Antibody Fv variants against an acyl carrier protein

The binder covered a largely helical surface of an acyl carrier protein from Enterobacterales, where exposed valines and isoleucines lay among acidic side chains and an arginine. Nothing here was measured: the interfaces were predicted, and every change in binding was a computational model's assessment of them.

Target sequence: MDKLKELLTEVFGVPENNIQDNKSLELIGLDSISIVEFQIEIERAFKIDEGKLALVNQDTLNTIKERVKVLQNV

Starting antibody Fv: VH: EVQLVQSGAEVKKPGSSVKVSCKASGGTSIYYLISWVRQAPGQGLEWMGAILPPDGKTNYAQKFQGRVTITADESTSTAYMELSSLRSEDTAVYYCARFDFGKKALDYWGQGTLVTVSS VL: NFMLTQPHSVSESPGKTVTISCTRSSGSIKYKPIQWYQQRPGSAPTTVIYEGDKRASGVPDRFSGSIDSSSNSASLTISGLKTEDEADYYCQSSDRRTKTLIFGGGTKLTVL

A model of the two together, with the target as the first chain:
């Protein structure tokens, strides 16, 4: 969670008060190009193979966190 | 190995339009943009815009907003750049280049297309 | 918007070391890494350095990149200079606010 929020604020410039755990990436303000970029940053940060996270605009920080846990094989 | 092959050189009159193609082959990555970069004679590189081919989302440099249109045809792995209302200062070599999200860099470049605008 | 400023030209003798600078006018360079491209006369550009200090595939280890946060600048260093290194060199960064790419003005390297 802290890493995802850090990426959104520091890399993508999303205002901290526009970030909520159950808010979709679309409503947070990411377009399709930014969603691809966010996916790549997450995959690098959590050592997930490129493309495996498969983000869509309806994903939320909650759904992303759950998918990261599954993909890390822990 | 990724290859980007562009359409051939063109000579255009002022006020007309040009459409340059860029065919991609040989890549396995699904996460890239196709960018267009031009270079006037003796000048530096100038980024014009980019497209995300799967959904056609584009970003354009402000200087070219309203004159440039970038499109993609996924079925042929080809991107296009159309520049309208041509002027003599649009004479340049036009490059396509692939932006890799992982490297955050233009990692493969086309051979360039010379567009000459003269009366 | 920000600008990337490069020297117009640099020159050095074969076997020596040259450094080409790239200064970012606003916003910290630390979080917005710099890419470097080489363009030989009559050719398309090729990638030399990405993410500030990573060499592209096939680039000799005599090419290196670095970031200096205190001067808000990046550097491309070429050691053991060869005549084939004579080219124009461009730095580049992304402006994530506008989702655009920005190039420096370019540096002509002459190898005398």
């Amino acid at each position: 969670m802290d890493k995802l929020k850090e990426l959104l604020t520091e890399v993508f410039g999303v205002p901290e008060n526009n970030i909520q755990d159950n808010k979709s990436l679309e409503l947070i303000g990411l377009d399709s190009i930014s969603i691809v970029e966010f996916q790549i940053e997450i995959e690098r940060a959590f050592k997930i193979d490129e493309g495996k996270l498969a983000l869509v605009n309806q994903d939320t920080l909650n759904t992303i966190k759950e998918r990261v846990k599954v993909l890390q094989n822990v | 190995e990724v290859q980007l092959v562009q359409s051939g050189a063109e000579v255009k009159k002022p006020g007309s339009s040009v459409k340059v193609s860029c065919k991609a082959s040989g890549g396995t990555s699904i996460y890239y943009l196709i960018s267009w970069v031009r270079q006037a004679p003796g000048q530096g590189l100038e980024w014009m815009g980019a497209i995300l081919p799967p959904d056609g989302k584009t970003n354009y440099a402000q200087k070219f907003q309203g004159r440039v249109t970038i499109t993609a045809d996924e079925s042929t792995s080809t991107a296009y750049m159309e520049l309208s209302s041509l002027r003599s200062e649009d004479t340049a070599v036009y490059y396509c280049a692939r932006f890799d999200f992982g490297k955050k860099a233009l990692d493969y470049w086309g051979q360039g297309t010379l567009v000459t605008v003269s009366s | 918007n920000f600008m990337l400023t490069q020297p117009h030209s640099v020159s050095e003798s074969p076997g020596k070391t040259v450094t080409i600078s790239c200064t970012r006018s606003s916003g910290s360079i630390k979080y917005k890494p710099i890419q470097w491209y080489q363009q030989r006369p009559g050719s398309a550009p090729t990638t030399v350095i990405y993410e500030g200090d990573k060499r592209a595939s096939g680039v000799p280890d005599r090419f290196s990149g670095s970031i200096d946060s205190s001067s808000n600048s990046a550097s491309l260093t070429i050691s053991g200079l060869k005549t084939e290194d004579e080219a124009d060199y461009y730095c580049q960064s992304s402006d994530r606010r506008t989702k655009t790419l920005i190039f420096g003005g370019g540096t002509k390297l002459t190898v005398l």

Binder residues carry the prefix H: or L: for the heavy or light chain, and target residues carry none. Numbering is sequential along each chain and follows no antibody scheme. Each variant was made from, and compared with, the best design up to that point, called the template.

The first variant was L:R96→L, in CDR-L3, where the arginine lay against V11 and E37 and formed salt bridges with E37 and E41. Predicted affinity was about the same. The leucine touched V11, F12 and E37, so added nonpolar contact may have offset the lost charge pairs, or those pairs may have contributed little.

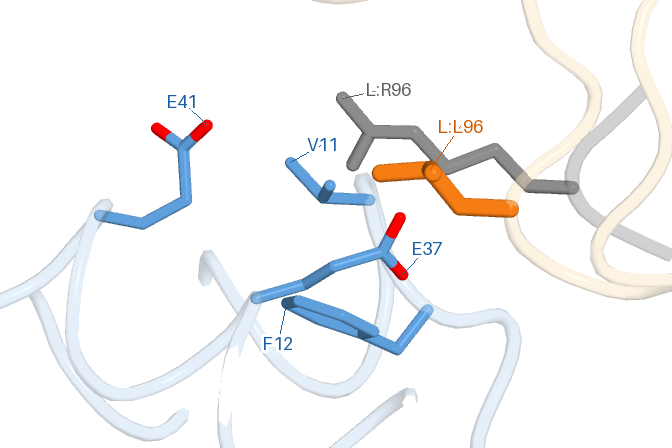
L:R96→L is shown beside V11, F12, E37 and E41, with the old side chain gray, the new one orange and the target residues blue. Only one of the repeated predictions is pictured each time, with dashes for its possible hydrogen bonds; the text counts only contacts that most of the models share.

H:Y31→F removed the hydroxyl from a CDR-H1 tyrosine that rested on V36, I40, E50 and G51 and hydrogen-bonded to Q39. The substitution was computed to be roughly neutral. Phenylalanine kept the same packing without the bond to Q39, which suggested that the hydroxyl was dispensable in this template.

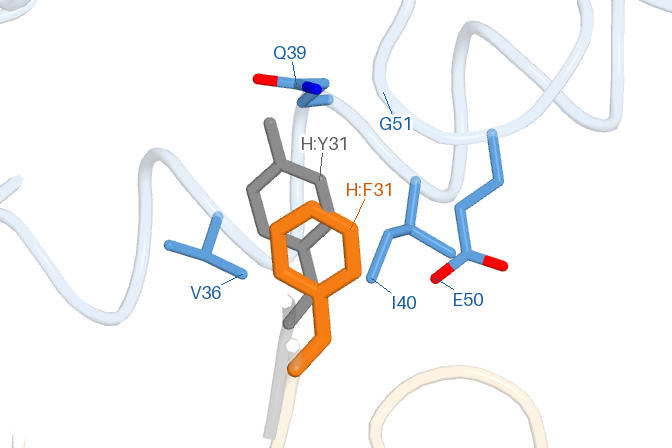
H:Y31→F is shown with target residues V36, Q39, I40, E50 and G51.

H:L33→Y/H:L52→R/H:F101→L altered all three heavy-chain CDRs around the target's I33. Each original residue touched that isoleucine, with H:L52 also reaching S32 and H:F101 reaching V36 and E37. By the model, this variant was less likely to bind. It could not be placed reliably on the target, so its contacts were unknown. Reshaping so much of the surface around I33 may have spoiled the fit, but no single substitution could be blamed.

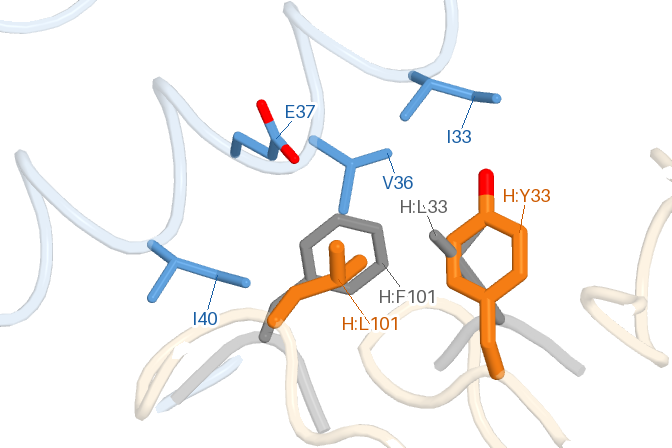
H:F101→L and H:L33→Y are shown with target residues I33, V36, E37 and I40.

H:G102→N added a side chain in CDR-H3, where the glycine had hydrogen-bonded to R44 through its backbone. Predicted affinity was essentially unchanged. The asparagine kept that bond and added one to E50. Elsewhere, L:K32 bonded to the backbone of E10, while L:K54 came near the similarly charged R44. Repulsion and the cost of stripping water from polar groups may have cancelled the gains.

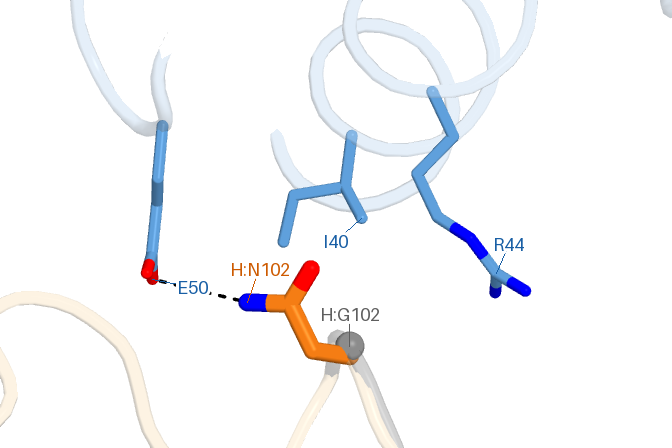
H:G102→N is shown with target residues I40, R44 and E50.

L:R96→K exchanged the arginine that touched V11 and paired with E37 and E41 for another basic residue. The model found the variant about as likely to bind as the template. Lysine retained only the salt bridge to E37, suggesting that the arginine's reach to E41 and V11 was not essential.

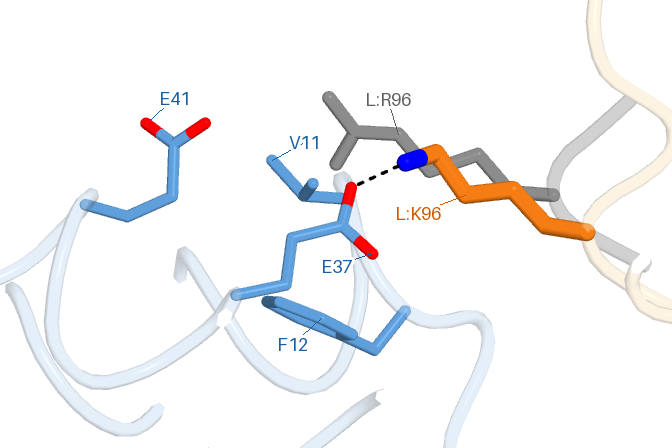
L:R96→K is shown with target residues V11, F12, E37 and E41.

H:L33→N replaced the CDR-H1 leucine that sat against the target's I33. Predicted affinity was far lower, and no dependable bound structure emerged. Asparagine is close to leucine in size but polar, so the likely cause was the loss of a hydrophobic partner for I33, whose side chain offers an amide nothing to bond with.

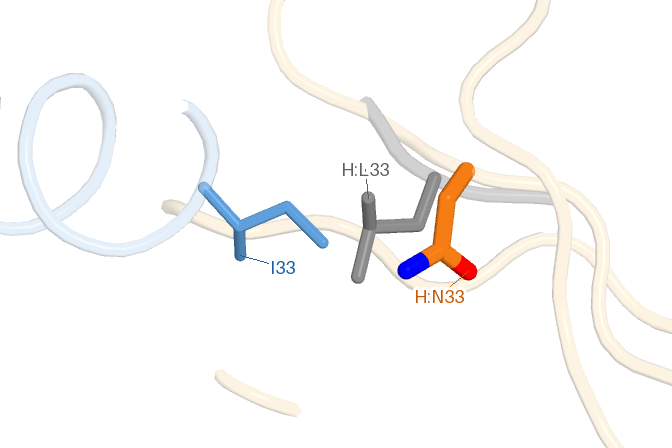
H:L33→N is shown with target residue I33.

H:Y31→N/H:D55→S/H:F101→Y changed the tyrosine lying over V36, I40, E50 and G51, the CDR-H2 aspartate bonded to S32, and the phenylalanine on I33, V36 and E37. The combination was computed to be strongly unfavorable, and its position on the target was uncertain. Greater polarity over the hydrophobic patch and a disturbed bond to S32 were both plausible causes, though they could not be separated.

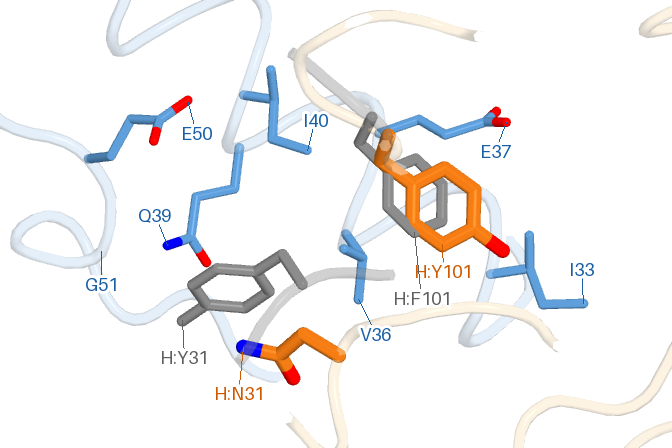
H:F101→Y and H:Y31→N are shown with target residues I33, V36, E37, Q39, I40, E50 and G51.

H:D55→T changed only the aspartate that hydrogen-bonded to S32. Predicted affinity was lower, with no trustworthy geometry from which to read new contacts. Threonine can also form hydrogen bonds, but its neutral, branched side chain probably could not reproduce the reach or charge of the carboxylate.

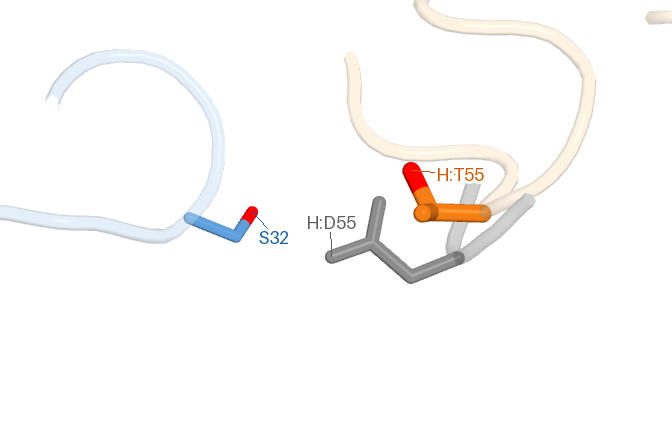
H:D55→T is shown with target residue S32.

L:R96→F put an aromatic ring in place of the arginine beside V11, E37 and E41. This made little difference to predicted affinity. The ring touched only E37 and could form no salt bridge. With leucine, lysine and phenylalanine all tolerated, the position seemed to demand neither a charge nor a particular shape.

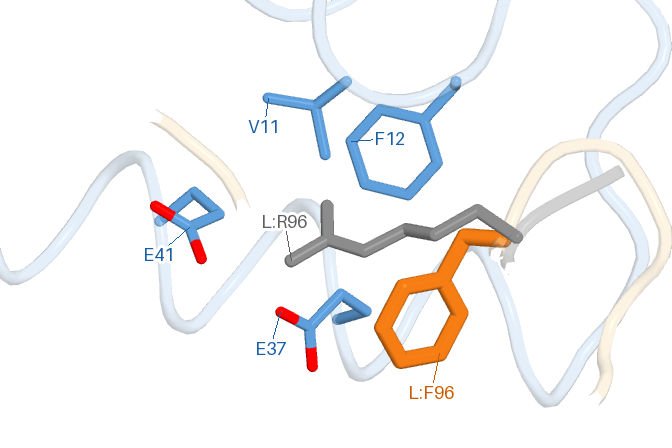
L:R96→F is shown with target residues V11, F12, E37 and E41.

H:Y31→F/H:D55→L/L:E51→Q altered the tyrosine bonded to Q39, the aspartate bonded to S32 and the CDR-L2 glutamate that formed a salt bridge with R44. The variant was much less likely to bind, by the model, which did not settle on a convincing complex. Since H:Y31→F alone had been neutral, suspicion fell on the loss of one or both carboxylates.

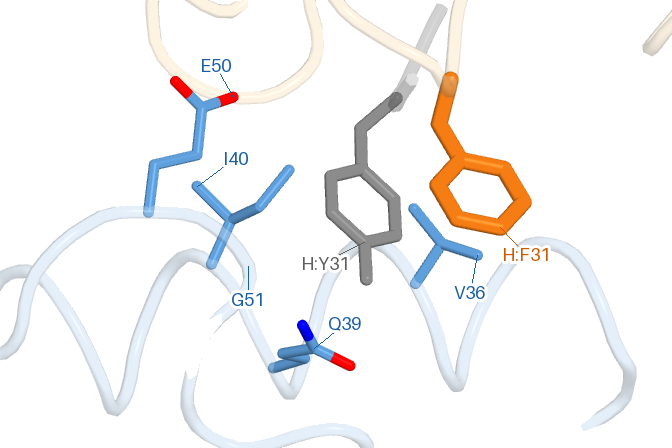
H:Y31→F is shown with target residues V36, Q39, I40, E50 and G51.

H:S29→L/H:L52→S/H:K104→H replaced a CDR-H1 serine that grazed E50, the leucine on S32 and I33, and a CDR-H3 lysine that paired with E41 while lying near R44. Predicted affinity was much lower, and the binding geometry was unresolved. Serine would offer I33 less nonpolar surface, and a mostly neutral histidine would pair poorly with E41, but the share of each substitution was unknown.

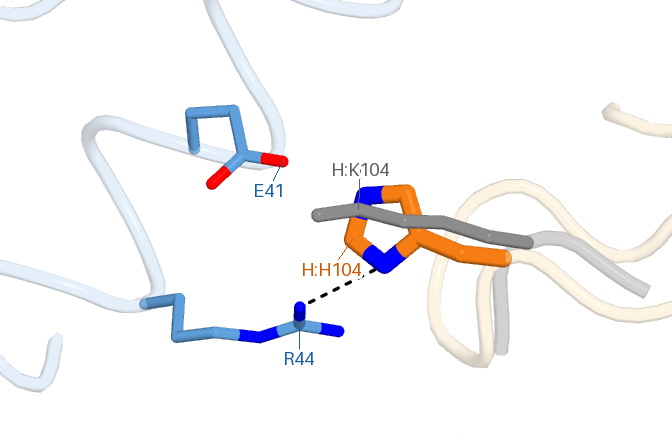
H:K104→H is shown with target residues E41 and R44.

H:L52→G removed the CDR-H2 side chain that covered S32 and I33. It was computed to be unfavorable and gave no reliable arrangement of the complex. Glycine probably left I33 partly uncovered, and it may also have loosened the loop carrying H:D55.

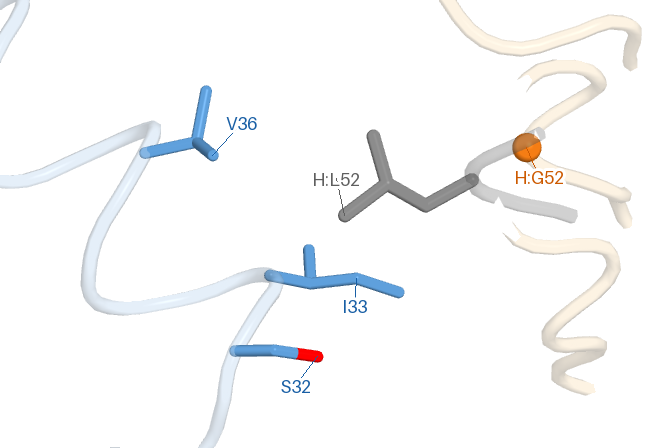
H:L52→G is shown with target residues S32, I33 and V36.

H:F101→M exchanged the CDR-H3 ring on I33, V36 and E37 for a flexible nonpolar chain. Predicted affinity was higher, and this variant replaced the starting design as the template. Methionine kept contact with V36 and E37 but not I33, while H:Y31 gained hydrogen bonds to E43 and the backbone of G51. The slimmer side chain may have let the neighboring loop settle more closely against the target.

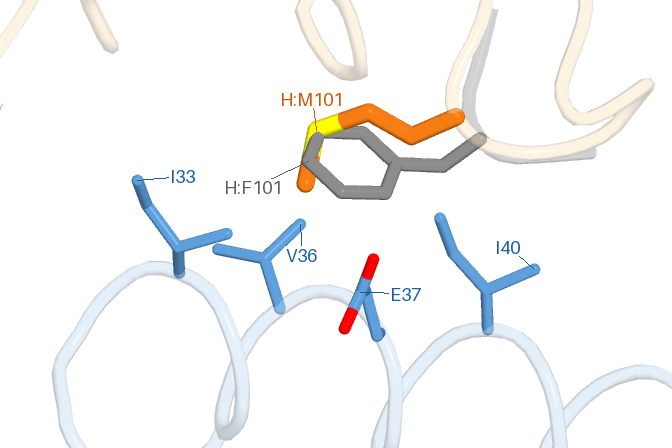
H:F101→M is shown with target residues I33, V36, E37 and I40.

H:Y31→L replaced a tyrosine that now lay on V36, I40 and E50 and bonded to Q39, E43 and the backbone of G51. By the model, binding became far less likely, and the new contacts could not be established. Leucine could supply neither those bonds nor a flat aromatic face. The earlier tolerance of phenylalanine pointed to the ring as the important feature, although the hydroxyl may have mattered more in this template.

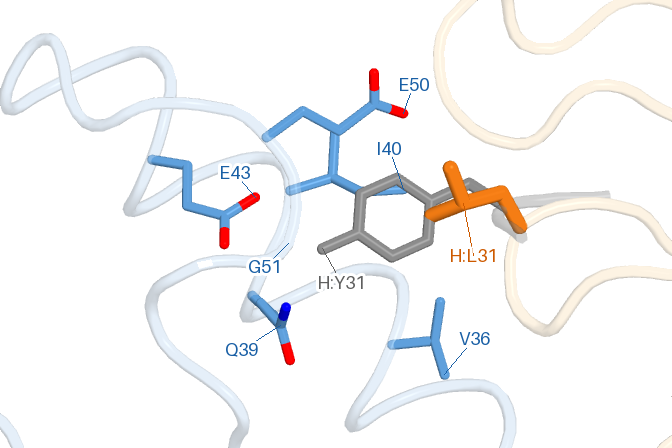
H:Y31→L is shown with target residues V36, Q39, I40, E43, E50 and G51.

H:G102→Y placed a large side chain at the glycine whose only contact was its backbone bond to R44. The substitution was computed to be strongly favorable and joined H:M101 in the template. The tyrosine preserved that bond, lay against I40 and E50, and hydrogen-bonded to E43 and the backbone of G51. H:Y31 in turn gave up its contacts with I40, E43 and E50. Because asparagine here had been neutral, the benefit probably came from a ring that could cover I40 while carrying a polar tip to partners beyond it.

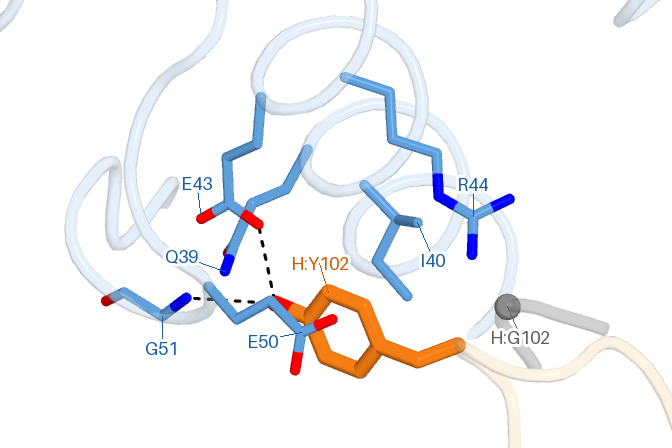
H:G102→Y is shown with target residues Q39, I40, E43, R44, E50 and G51.

H:M101→D/H:K104→N/L:K99→T changed the methionine on V36 and E37, the lysine paired with E41, and a CDR-L3 lysine that only brushed S34 in this template. Predicted affinity was far lower, with no credible bound orientation. Together the substitutions removed two positive charges and introduced a negative one near E37, so repulsion from the acidic surface was a reasonable explanation, along with lost packing on V36.

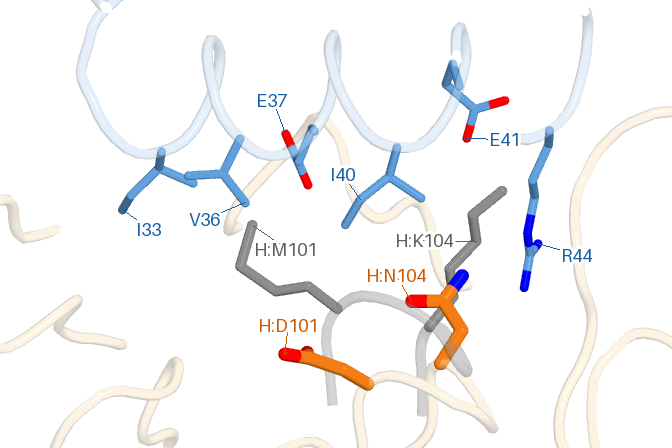
H:M101→D and H:K104→N are shown with target residues I33, V36, E37, I40, E41 and R44, with the variant laid onto the template's pose.

H:L52→R/H:K57→G/L:K32→F involved the leucine on I33, a CDR-H2 lysine that lay along D31 and I33 and formed a salt bridge with D31, and a CDR-L1 lysine with no consistent target contact. The model rated the variant more likely to bind, and all three substitutions entered the template. H:R52 stretched across I33 and V36, H:G57 made only glancing contact with S32 and I33, and L:F32 met V11. In addition, H:N59 hydrogen-bonded to D31, H:Y31 packed against G51 and L:Y31 against V11, while L:R96 lost its salt bridge to E41. Wider nonpolar coverage may have outweighed the lost charge pairs, but no one substitution could be credited. H:L52→R had also been part of an unfavorable combination, so its own effect remained open.

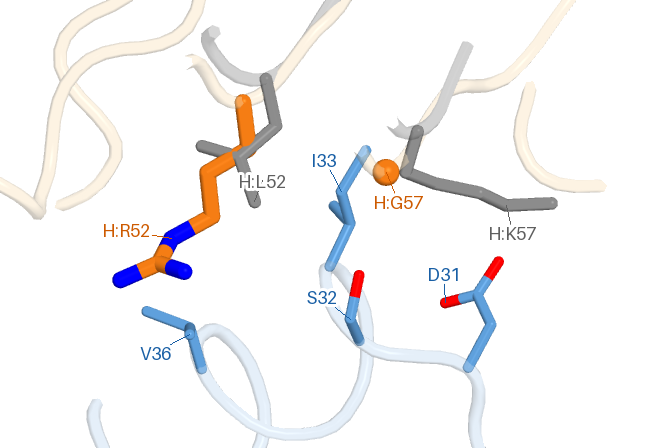
H:K57→G and H:L52→R are shown with target residues D31, S32, I33 and V36.

H:M101→H put a polar ring in place of the methionine on V36 and E37. Predicted affinity was lower, and the methionine stayed. Histidine kept both contacts, reached I40 and hydrogen-bonded to E37, but H:R52 came away from I33 and V36, and H:Y31 from G51. The stiffer, more polar residue appeared to gain local contacts at the expense of its neighbors' packing.

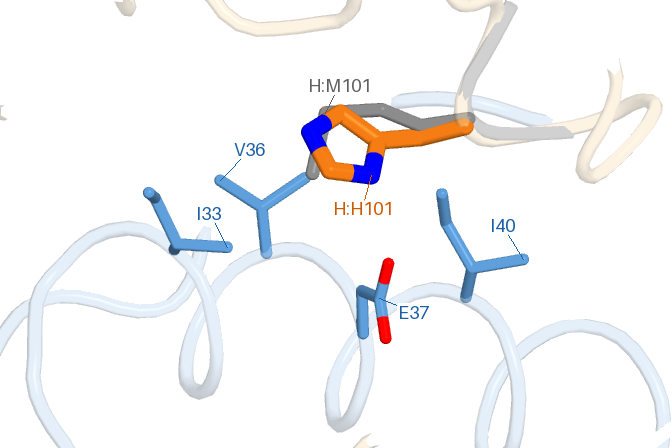
H:M101→H is shown with target residues I33, V36, E37 and I40.

The best design overall carried H:L52→R/H:K57→G/H:F101→M/H:G102→Y/L:K32→F. Its predicted affinity was far higher than that of the starting design, and its interface was modelled with confidence.

Final sequence: VH: EVQLVQSGAEVKKPGSSVKVSCKASGGTSIYYLISWVRQAPGQGLEWMGAIRPPDGGTNYAQKFQGRVTITADESTSTAYMELSSLRSEDTAVYYCARFDMYKKALDYWGQGTLVTVSS VL: NFMLTQPHSVSESPGKTVTISCTRSSGSIKYFPIQWYQQRPGSAPTTVIYEGDKRASGVPDRFSGSIDSSSNSASLTISGLKTEDEADYYCQSSDRRTKTLIFGGGTKLTVL

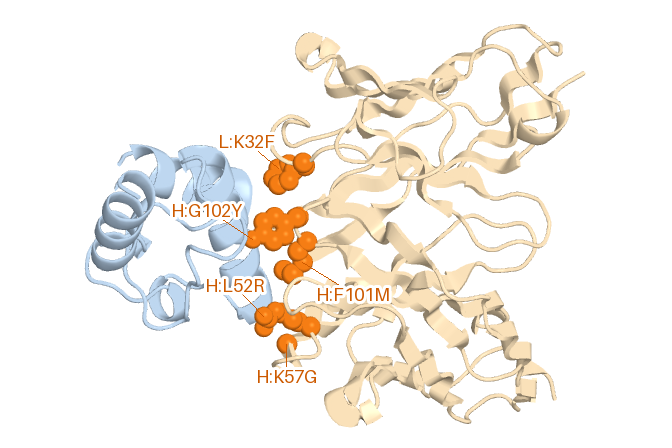
The whole final complex is shown with the target pale blue, the binder pale orange and the side chains that differ from the start as orange spheres.

The predictions favored a binder that covered the target's hydrophobic I33, V36 and I40 with the heavy-chain loops. That meant a nonpolar residue such as leucine at H:33, an aromatic ring at H:31, and a side chain with substantial aliphatic surface at H:52. At H:101, flexible methionine was preferred to phenylalanine or histidine. Tyrosine at H:102 gave the largest computed gain, combining packing on I40 with hydrogen bonds to E43 and G51.

Around that core, the favored designs kept aspartate at H:55 for S32, glutamate at L:51 for R44 and lysine at H:104 for E41, although the latter two were changed only in combinations. An aromatic residue at L:32 facing V11 was likewise supported only as part of a group, while L:96 accepted varied side chains. The predictions argued against putting a small polar residue at H:33, stripping the side chain from H:52, removing the ring at H:31 or the carboxylate at H:55, and making the binder more negative opposite E37 and E41.